# Fitting an antibody to a helical surface of a DUF6165 protein

The site poses a problem of mixed chemistry. It is almost entirely helical, and leucines, valines, alanines and prolines lie among glutamates, aspartates and an arginine, so a binder has to cover nonpolar surface without stranding the charges beside it. The target is a DUF6165 family protein from Alphaproteobacteria, or possibly one domain of it, and the binder is an antibody Fv. All structures and effects described here are computed predictions, and real binding may differ.

Target sequence: MRLKIDVSPGEVIDKLVILSIKAAHIDAADKLAHVRREMAALEEVVGPVVRGHDALPPLIAELREINQALWDIEDALRVHEGKADFGPDFVARARLVYQTNDRRAAVKAKINDLLGSDIAEQKAYSV

Starting Fv: VH: QVQLVQSGAEVKKPGSSVKVSCKASGGTSEYMAISWVRQAPGQGLEWMGGIRFFFGKTNYAQKFQGRVTITADESTSTAYMELSSLRSEDTAVYYCARQGYEFFAIYLDVWGQGTTVTVSS VL: QSVLTQPPSVSEAPRQRVTISCSGSSSSVGNLAINWYQQLPGKAPKLLIYYNDRRPSGVSDRFSGSKSGTSASLAISGLQSEDEADYYCAAYDFSLRAFVFGGGTQLTVL

Folding the sequences together gives this model.
């Protein structure tokens, strides 16, 4: 059974980017085939839209670099955690997680605005 | 439709600097990005760095970090590459190329004619 | 760093088919889009193939790209003397934020 839901194009593209990064890190052939099938389904939906908008590909490339940076930062933080190494380098990397996620949200918002989406990710505010 | 026209050949002495220009015409946009690639005589292609106009970001190959500076003038759609502390090994043809995009692919779709830089004493 | 390995040279007779390989790793050739460039003697490189198997407008359908596992291939059918050139595979590495080129393959049409 398949369920249909309304999602922003920024969310779909972000998921597709994350899956492409995961695929590079999966050794098990059955898990990789599953991820690639999910990627193909999403690419079929967004591919024509992306090819119709010259401004989208550079934004997608930026989102890909941002998600790669998050992956690399989180890997580095797990190494620090395993050694109980919480010095200035750990703190700087941890602060980069929040800063990098703010950039990710901003790029997703630009994608949604460009495509005229009325569905947008709501950011939680703190006082 | 986009064309990249580079500045002319240069002969330089060791220790000096060279600045090559790359002017884009015919369908430029604020999202344009330019890479610089060099080729020493009889050798392969070597990426040096690039600039993304929209983000104002430059990236440099580690080999050239500290010696190369890439800039752009958006008003004239022109990118510049400056290489300092020149050595004889820097004798090469220097190409600019526009970055194209297709989904997750980034590629160099339009190339300039090349600029020959000769470094000799 | 990502390394893309090409044979230094290949040769084949006119009107025949040749393939040029580009080998790497799962994180390079396996995961990254592979592009191919043709460089005629004394000329600037020209994009032949992007996104593994797509041709830009104006590129002959005699040129085709493919990718399987950790290897990509450029195939040229109906070889002509004007196909004598150097051919480079390349990819954009998103961690390095840099292009990586293969060493190039010199094609001779005998």
């Amino acid at each position: 059974m398949r369920l249909k839901i309304d999602v922003s194009p920024g969310e779909v593209i972000d998921k597709l980017v994350i899956l492409s990064i995961k695929a590079a890190h999966i050794d098990a052939a059955d898990k990789l085939a599953h991820v690639r099938r999910e990627m193909a389904a999403l690419e079929e939906v967004v591919g024509p839209v992306v090819r119709g908008h010259d401004a989208l590909p550079p934004l997608i490339a930026e989102l890909r670099e941002i998600n790669q940076a998050l992956w690399d930062i989180e890997d580095a933080l797990r190494v620090h955690e395993g050694k109980a190494d919480f010095g200035p380098d750990f703190v700087a990397r941890a602060r980069l997680v929040y800063q990098t996620n703010d950039r990710r949200a901003a790029v997703k918002a630009k994608i949604n605005d460009l495509l005229g989406s009325d569905i947008a990710e709501q950011k939680a505010y703190s006082v | 439709q986009v064309q990249l026209v580079q500045s002319g050949a240069e002969v330089k002495k060791p220790g000096s600097s060279v600045k090559v220009s790359c002017k884009a015409s015919g369908g430029t946009s604020e999202y344009m990005a330019i890479s610089w690639v060099r080729q020493a005589p009889g050798q392969g292609l070597e990426w040096m760095g690039g600039i993304r106009f929209f983000f104002g970001k430059t990236n440099y190959a580690q080999k050239f970090q500290g010696r190369v500076t890439i800039t752009a003038d958006e008003s004239t759609s022109t990118a510049y590459m400056e290489l300092s502390s020149l050595r004889s090994e820097d004798t090469a043809v220097y190409y600019c190329a526009r970055q194209g995009y297709e989904f997750f692919a980034i590629y160099l779709d339009v190339w300039g004619q090349g600029t020959t830089v000769t470094v000799s004493s | 760093q990502s390394v893309l390995t090409q044979p230094p040279s290949v040769s084949e007779a006119p009107r025949q088919r040749v393939t040029i390989s580009c080998s790497g790793s799962s994180s390079s050739v396996g995961n990254l889009a592979i592009n191919w460039y043709q460089q005629l003697p004394g000329k600037a490189p020209k994009l032949l193939i992007y996104y593994n198997d797509r041709r830009p407008s104006g590129v002959s359908d005699r040129f085709s790209g493919s990718k399987s596992g950790t290897s990509a291939s450029l195939a040229i059918s109906g070889l002509q003397s004007e196909d004598e050139a150097d051919y480079y595979c390349a990819a954009y590495d998103f961690s390095l934020r840099a292009f990586v080129f293969g060493g190039g393959t010199q094609l001779t049409v005998l």

The prefixes H: and L: mark the antibody's heavy and light chains, and residues without a prefix belong to the target. Numbering is sequential along each chain and follows no antibody scheme.

In the starting model, CDR-H3 lays H:Tyr101 against Pro57, Pro58 and Ala61, while H:Phe103 and H:Phe104 cover a largely nonpolar patch around Leu16. H:Arg52, L:Tyr92 and L:Arg97 converge on Glu65. Each variant is built on the running best and compared with it.

## L:N31R/L:A33S

The sequence containing L:N31R/L:A33S is predicted to bind the target more tightly, and it becomes the running best. In CDR-L1, L:Asn31 touches only Ala24, whereas the longer arginine lies against both Ala24 and His25. Position L:33 has no consistent target contact as either alanine or serine. The arginine's extra reach is the visible change, but the two mutations arrive together and the credit cannot be divided.

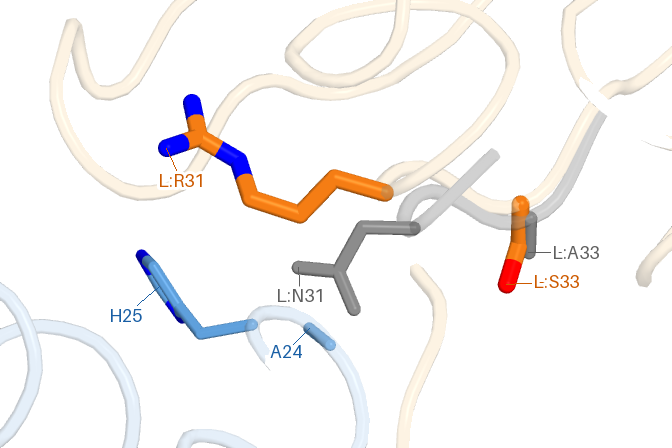
L:N31R/L:A33S near Ala24 and His25, with the old binder superposed on the new pose, old side chains in gray, new ones in orange and target residues in blue. Only one of the repeated predictions is pictured each time, with dashes for its possible hydrogen bonds; the text counts only contacts that most of the models share.

## H:Y31F/H:R52S

For H:Y31F/H:R52S the predicted call is reduced binding, and neither mutation is kept. H:Arg52 in CDR-H2 forms salt bridges with Glu62 and Glu65, and the short, neutral serine loses both. In CDR-H1, H:Tyr31 rests on Ala55 and Pro58, but phenylalanine retains only Ala55. A new contact between H:Phe54 and Leu59 does not make up the difference. Taking a positive charge away from two carboxylates is a plausible cost, although either mutation could contribute.

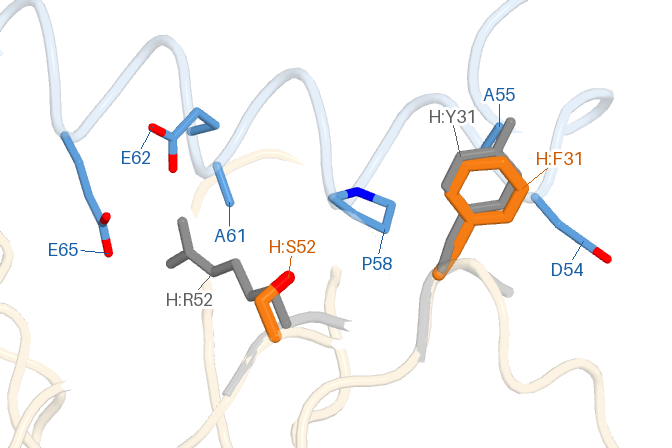
H:Y31F/H:R52S with Asp54, Ala55, Pro58, Ala61, Glu62 and Glu65.

## H:F55S

H:F55S is computed to underperform the running best by a wide margin. The CDR-H2 phenylalanine sits against Leu59, and with serine in its place the model no longer settles on a reliable complex. There are therefore no new contacts to interpret, but a small polar side chain presumably cannot cover a leucine as a ring does.

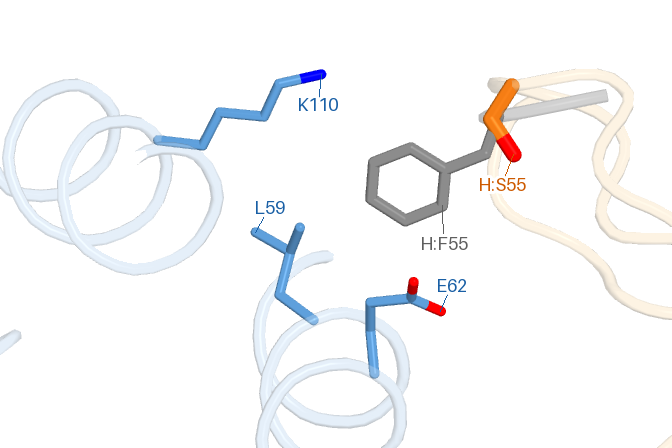
H:F55S superposed on the earlier pose, with Leu59, Glu62 and Lys110.

## L:Y92T

Modelling L:Y92T suggests much poorer binding. L:Tyr92 in CDR-L3 both hydrogen bonds to Glu65 and packs against it, and the threonine variant cannot be placed on the target with confidence. Threonine still has a hydroxyl, but holds it close to the backbone. The likely problem is the loss of the ring that delivers that group to the glutamate.

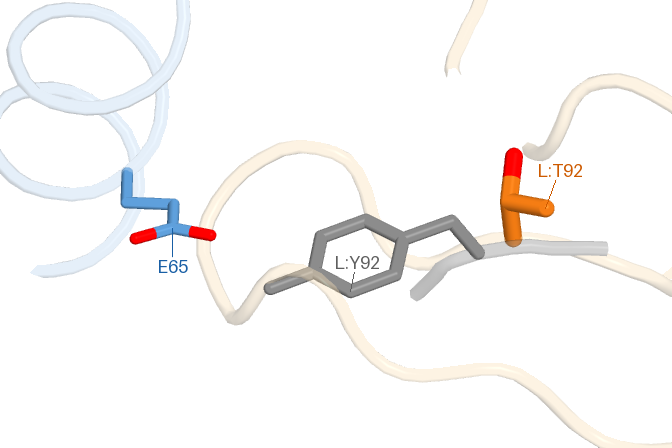
L:Y92T superposed on the earlier pose, with Glu65.

## H:F55Y/L:V29I

According to the prediction, H:F55Y/L:V29I binds better than the running best, and both mutations are carried forward. Tyrosine keeps the ring on Leu59 and adds a hydroxyl, while position L:29 in CDR-L1 stays off the target as valine or isoleucine. Elsewhere, H:Tyr31 picks up Asp54, and H:Lys57 loses a salt bridge to Glu62. These shifts do not say which mutation helps. They do show that H:55 accepts a polar group when the ring is preserved.

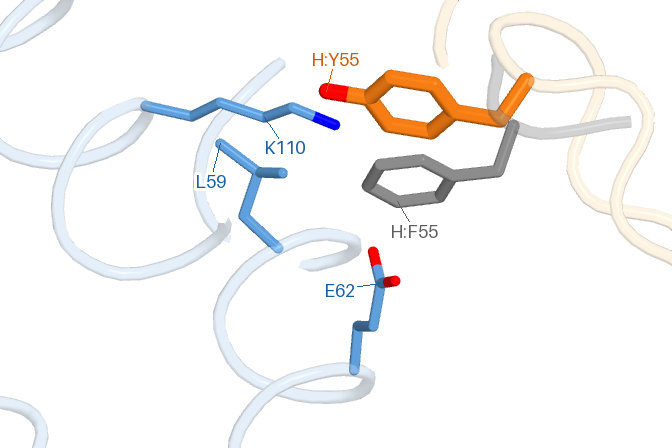
H:F55Y with Leu59, Glu62 and Lys110.

## L:R31Y

The L:R31Y variant is expected to lose affinity, so the arginine stays. In the running best L:Arg31 lies against His25, whereas tyrosine gives up that contact and only grazes Ala24 and Arg64. Bulk alone seems insufficient here, and a flexible side chain may find the histidine more easily than a rigid ring.

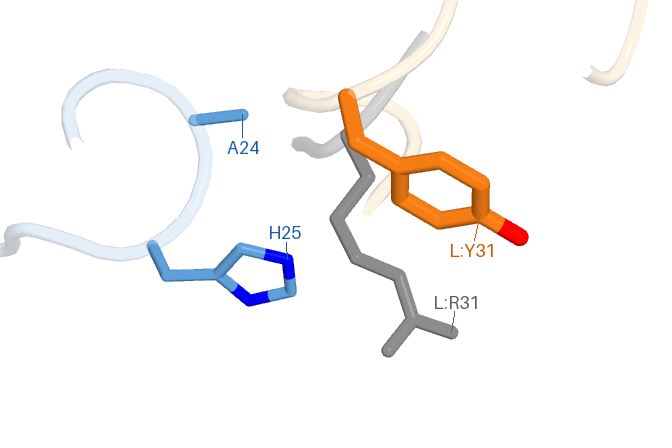
L:R31Y with Ala24 and His25.

## H:Y101R

The sequence containing H:Y101R is predicted to bind far more loosely. H:Tyr101 spans Pro57, Pro58 and Ala61, and with arginine no dependable binding arrangement emerges. Proline rings stack well against aromatic faces, and none of these three side chains offers a partner for a positive charge, which probably makes arginine a poor substitute.

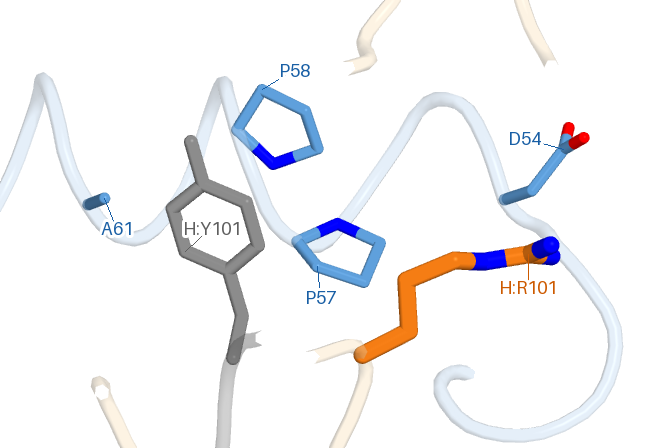
H:Y101R superposed on the earlier pose, with Asp54, Pro57, Pro58 and Ala61.

## H:Y31F

With H:Y31F alone, the prediction is weaker binding. Phenylalanine contacts Asp54 and Ala55 just as the tyrosine does, and the one contact lost is elsewhere, between H:Ile106 and Ala61. The local contacts thus do not explain the result, though a hydroxyl may suit the polar surroundings of Asp54. It also follows that the earlier loss with H:Y31F/H:R52S cannot simply be charged to the missing arginine.

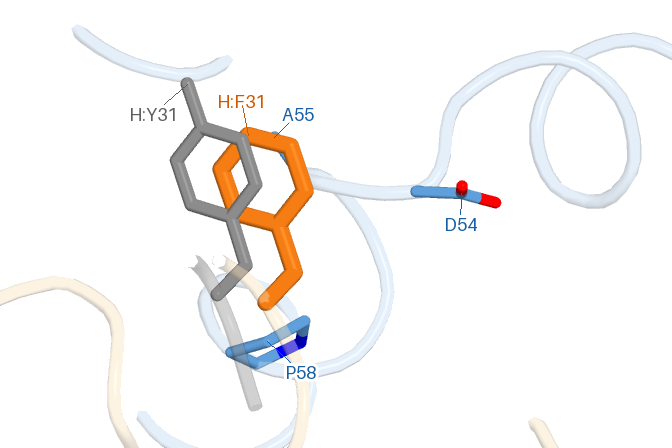
H:Y31F with Asp54, Ala55 and Pro58.

## H:Y101Q/H:F103L

H:Y101Q/H:F103L falls far short of the running best in the calculation. It removes two CDR-H3 rings at once, the tyrosine on Pro57, Pro58 and Ala61 and the phenylalanine among Leu16, Glu43, Val46 and Ile60, and the resulting complex is too uncertain to read. Glutamine is polar, and leucine is nonpolar but smaller than the ring it replaces, so both could weaken packing. Since changing H:101 alone can be this damaging, the result says little about leucine at H:103.

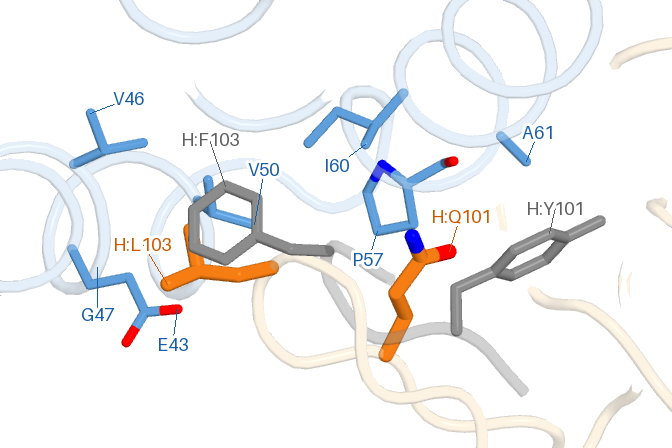
H:Y101Q/H:F103L with Glu43, Val46, Gly47, Val50, Pro57, Ile60 and Ala61.

## H:Y101G

The calculation for H:Y101G points to much poorer binding. This complex can be inspected, and of the tyrosine's three partners glycine just brushes Pro57. H:Tyr31 also loses Asp54. H:Arg52 gains contact with Ala61, and both it and H:Lys57 form salt bridges to Glu62, yet these additions do not rescue the variant. Arginine, glutamine and glycine all lack an aromatic ring, so the simplest reading is that the prolines need one.

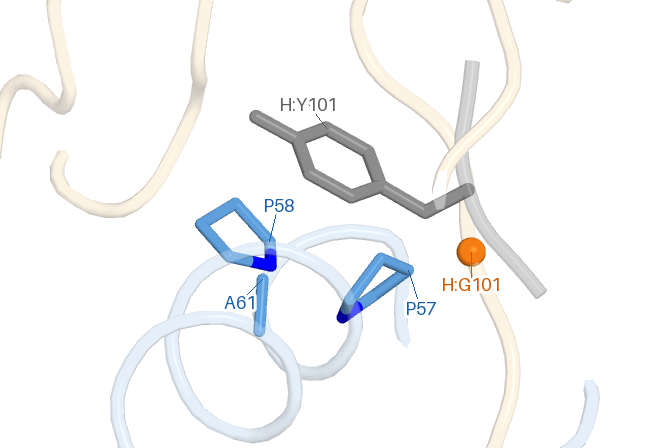
H:Y101G with Pro57, Pro58 and Ala61.

## L:F94D

By the prediction, L:F94D binds far worse than the running best. L:Phe94 in CDR-L3 lies across Arg64, Glu65 and Gln68, and the aspartate variant has no well-defined position on the target. Those three residues have polar tips, but their methylene stems can form a bed for a ring. Aspartate would leave that bed uncovered and bring a negative charge near Glu65.

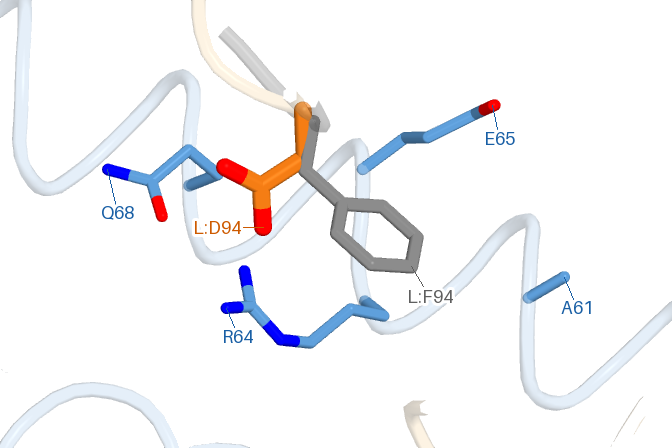
L:F94D superposed on the earlier pose, with Ala61, Arg64, Glu65 and Gln68.

## H:Y31F/H:Y55Q

The H:Y31F/H:Y55Q variant is expected to lose a great deal of affinity. The two tyrosines normally cover Asp54 and Ala55 (H:31) and Leu59 (H:55), and without them the model cannot dock the antibody convincingly. H:Y31F by itself costs less and leaves a readable complex, which implicates the glutamine, at least in this combination. That agrees with the serine result, since both take the ring away from Leu59.

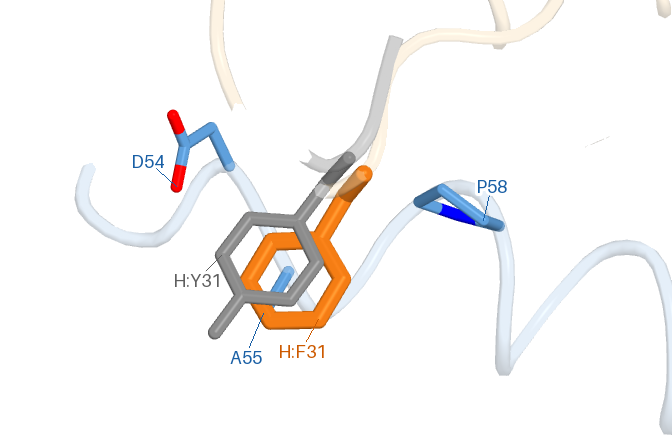
H:Y31F from this variant superposed on the earlier pose, with Asp54, Ala55 and Pro58.

## H:S29V/L:F94Y

The sequence containing H:S29V/L:F94Y is modelled as binding more loosely. Tyrosine keeps the contacts with Arg64, Glu65 and Gln68 and adds Ala61, while valine in CDR-H1 loses the faint contact that H:Ser29 makes with Asp54. H:Phe104 gains Arg64, and H:Ile106 leaves Ala61. Valine has no hydroxyl to offer the aspartate, and the new hydroxyl at L:94 may disturb its neighbours, but neither mutation is isolated and the cause stays open.

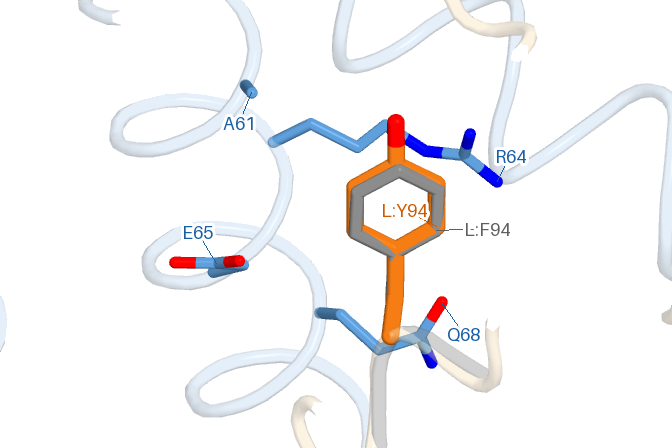
L:F94Y with Ala61, Arg64, Glu65 and Gln68.

## L:F94E

For L:F94E the predicted call is sharply reduced binding. The ring over Arg64, Glu65 and Gln68 is gone, and again no trustworthy complex results. Glutamate is one methylene longer than aspartate and could in principle pair with Arg64, but the added length evidently does not replace the aromatic surface.

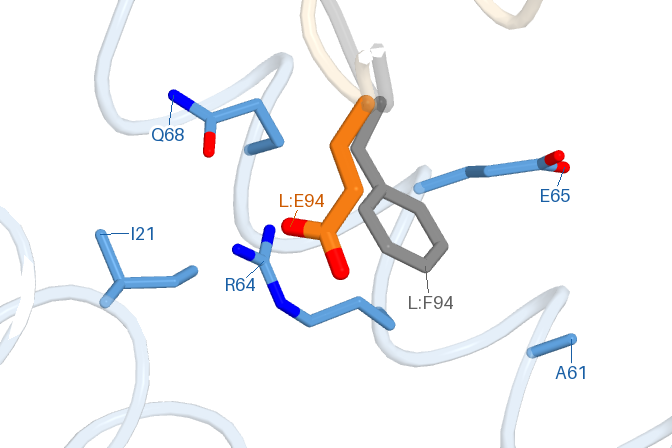
L:F94E superposed on the earlier pose, with Ile21, Ala61, Arg64, Glu65 and Gln68.

## L:F94N

L:F94N is computed to trail the running best badly. Replacing the ring on Arg64, Glu65 and Gln68 with asparagine also leaves the binding mode unresolved. Asparagine is neutral, so repulsion by Glu65 cannot be the whole explanation at this position. What it shares with aspartate and glutamate is the lack of a broad nonpolar face.

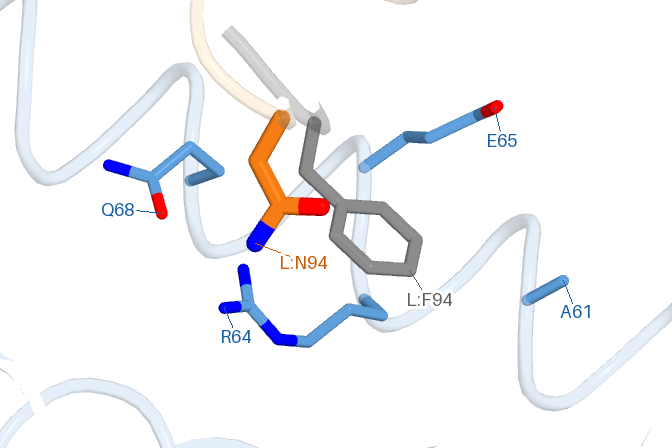
L:F94N superposed on the earlier pose, with Ala61, Arg64, Glu65 and Gln68.

## H:E30K

Modelling H:E30K suggests better binding, and the variant becomes the running best. Neither glutamate nor lysine at this CDR-H1 position makes a lasting contact with the target, and two packing contacts disappear, H:Ile106 with Ala61 and L:Tyr92 with Glu65. The contacts therefore do not account for the gain. Both sequence neighbours approach Asp54, so reversing the charge may improve the longer-range electrostatics, but that is an inference.

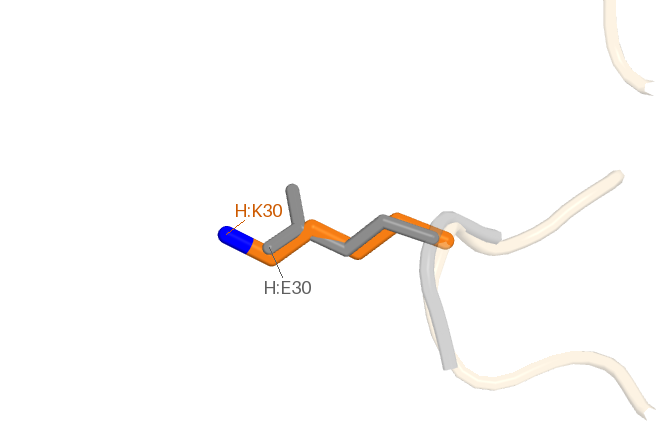
H:E30K, with no target residue close enough to be drawn.

## H:E30K/H:F55Y/L:V29I/L:N31R/L:A33S

The best design overall carries these five mutations. It is predicted to bind far better than the starting Fv, and its interface is modelled with confidence.

Final Fv: VH: QVQLVQSGAEVKKPGSSVKVSCKASGGTSKYMAISWVRQAPGQGLEWMGGIRFFYGKTNYAQKFQGRVTITADESTSTAYMELSSLRSEDTAVYYCARQGYEFFAIYLDVWGQGTTVTVSS VL: QSVLTQPPSVSEAPRQRVTISCSGSSSSIGRLSINWYQQLPGKAPKLLIYYNDRRPSGVSDRFSGSKSGTSASLAISGLQSEDEADYYCAAYDFSLRAFVFGGGTQLTVL

In this model H:Tyr55 packs against Pro58 and Leu59 and hydrogen bonds to the backbone of Ala55, which gives its hydroxyl a plausible role. H:Ser29 hydrogen bonds to Asp54, L:Ser95 does the same with Asp72, and L:Arg31 covers Ala24 and His25. One possible liability remains, as H:Glu102 sits close to the like charge of Glu43.

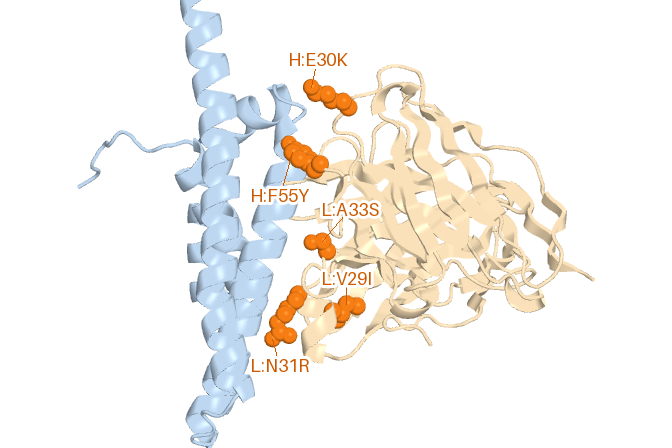
The final complex, with the target in pale blue, the binder in pale orange and the side chains that differ from the start as orange spheres.

## What this target wants from a binder

Above all, the predictions favor aromatic rings at four positions: tyrosine at H:101 over Pro57, Pro58 and Ala61, tyrosine or phenylalanine at H:55 on Leu59, phenylalanine at L:94 across Arg64, Glu65 and Gln68, and tyrosine at L:92 hydrogen bonded to Glu65. Every variant that removes one of these rings suffers a large predicted loss. H:Phe103 and H:Phe104 cover the patch around Leu16, and H:Arg52 pairs with Glu65, although none of the three is tested alone.

Around that core, the predictions prefer tyrosine to phenylalanine at H:31, arginine to tyrosine at L:31 beside His25, and lysine to glutamate at H:30. They argue against trading a core ring for a small, polar or charged side chain, even where the target surface looks polar, and against counting on extra salt bridges to repay the lost packing.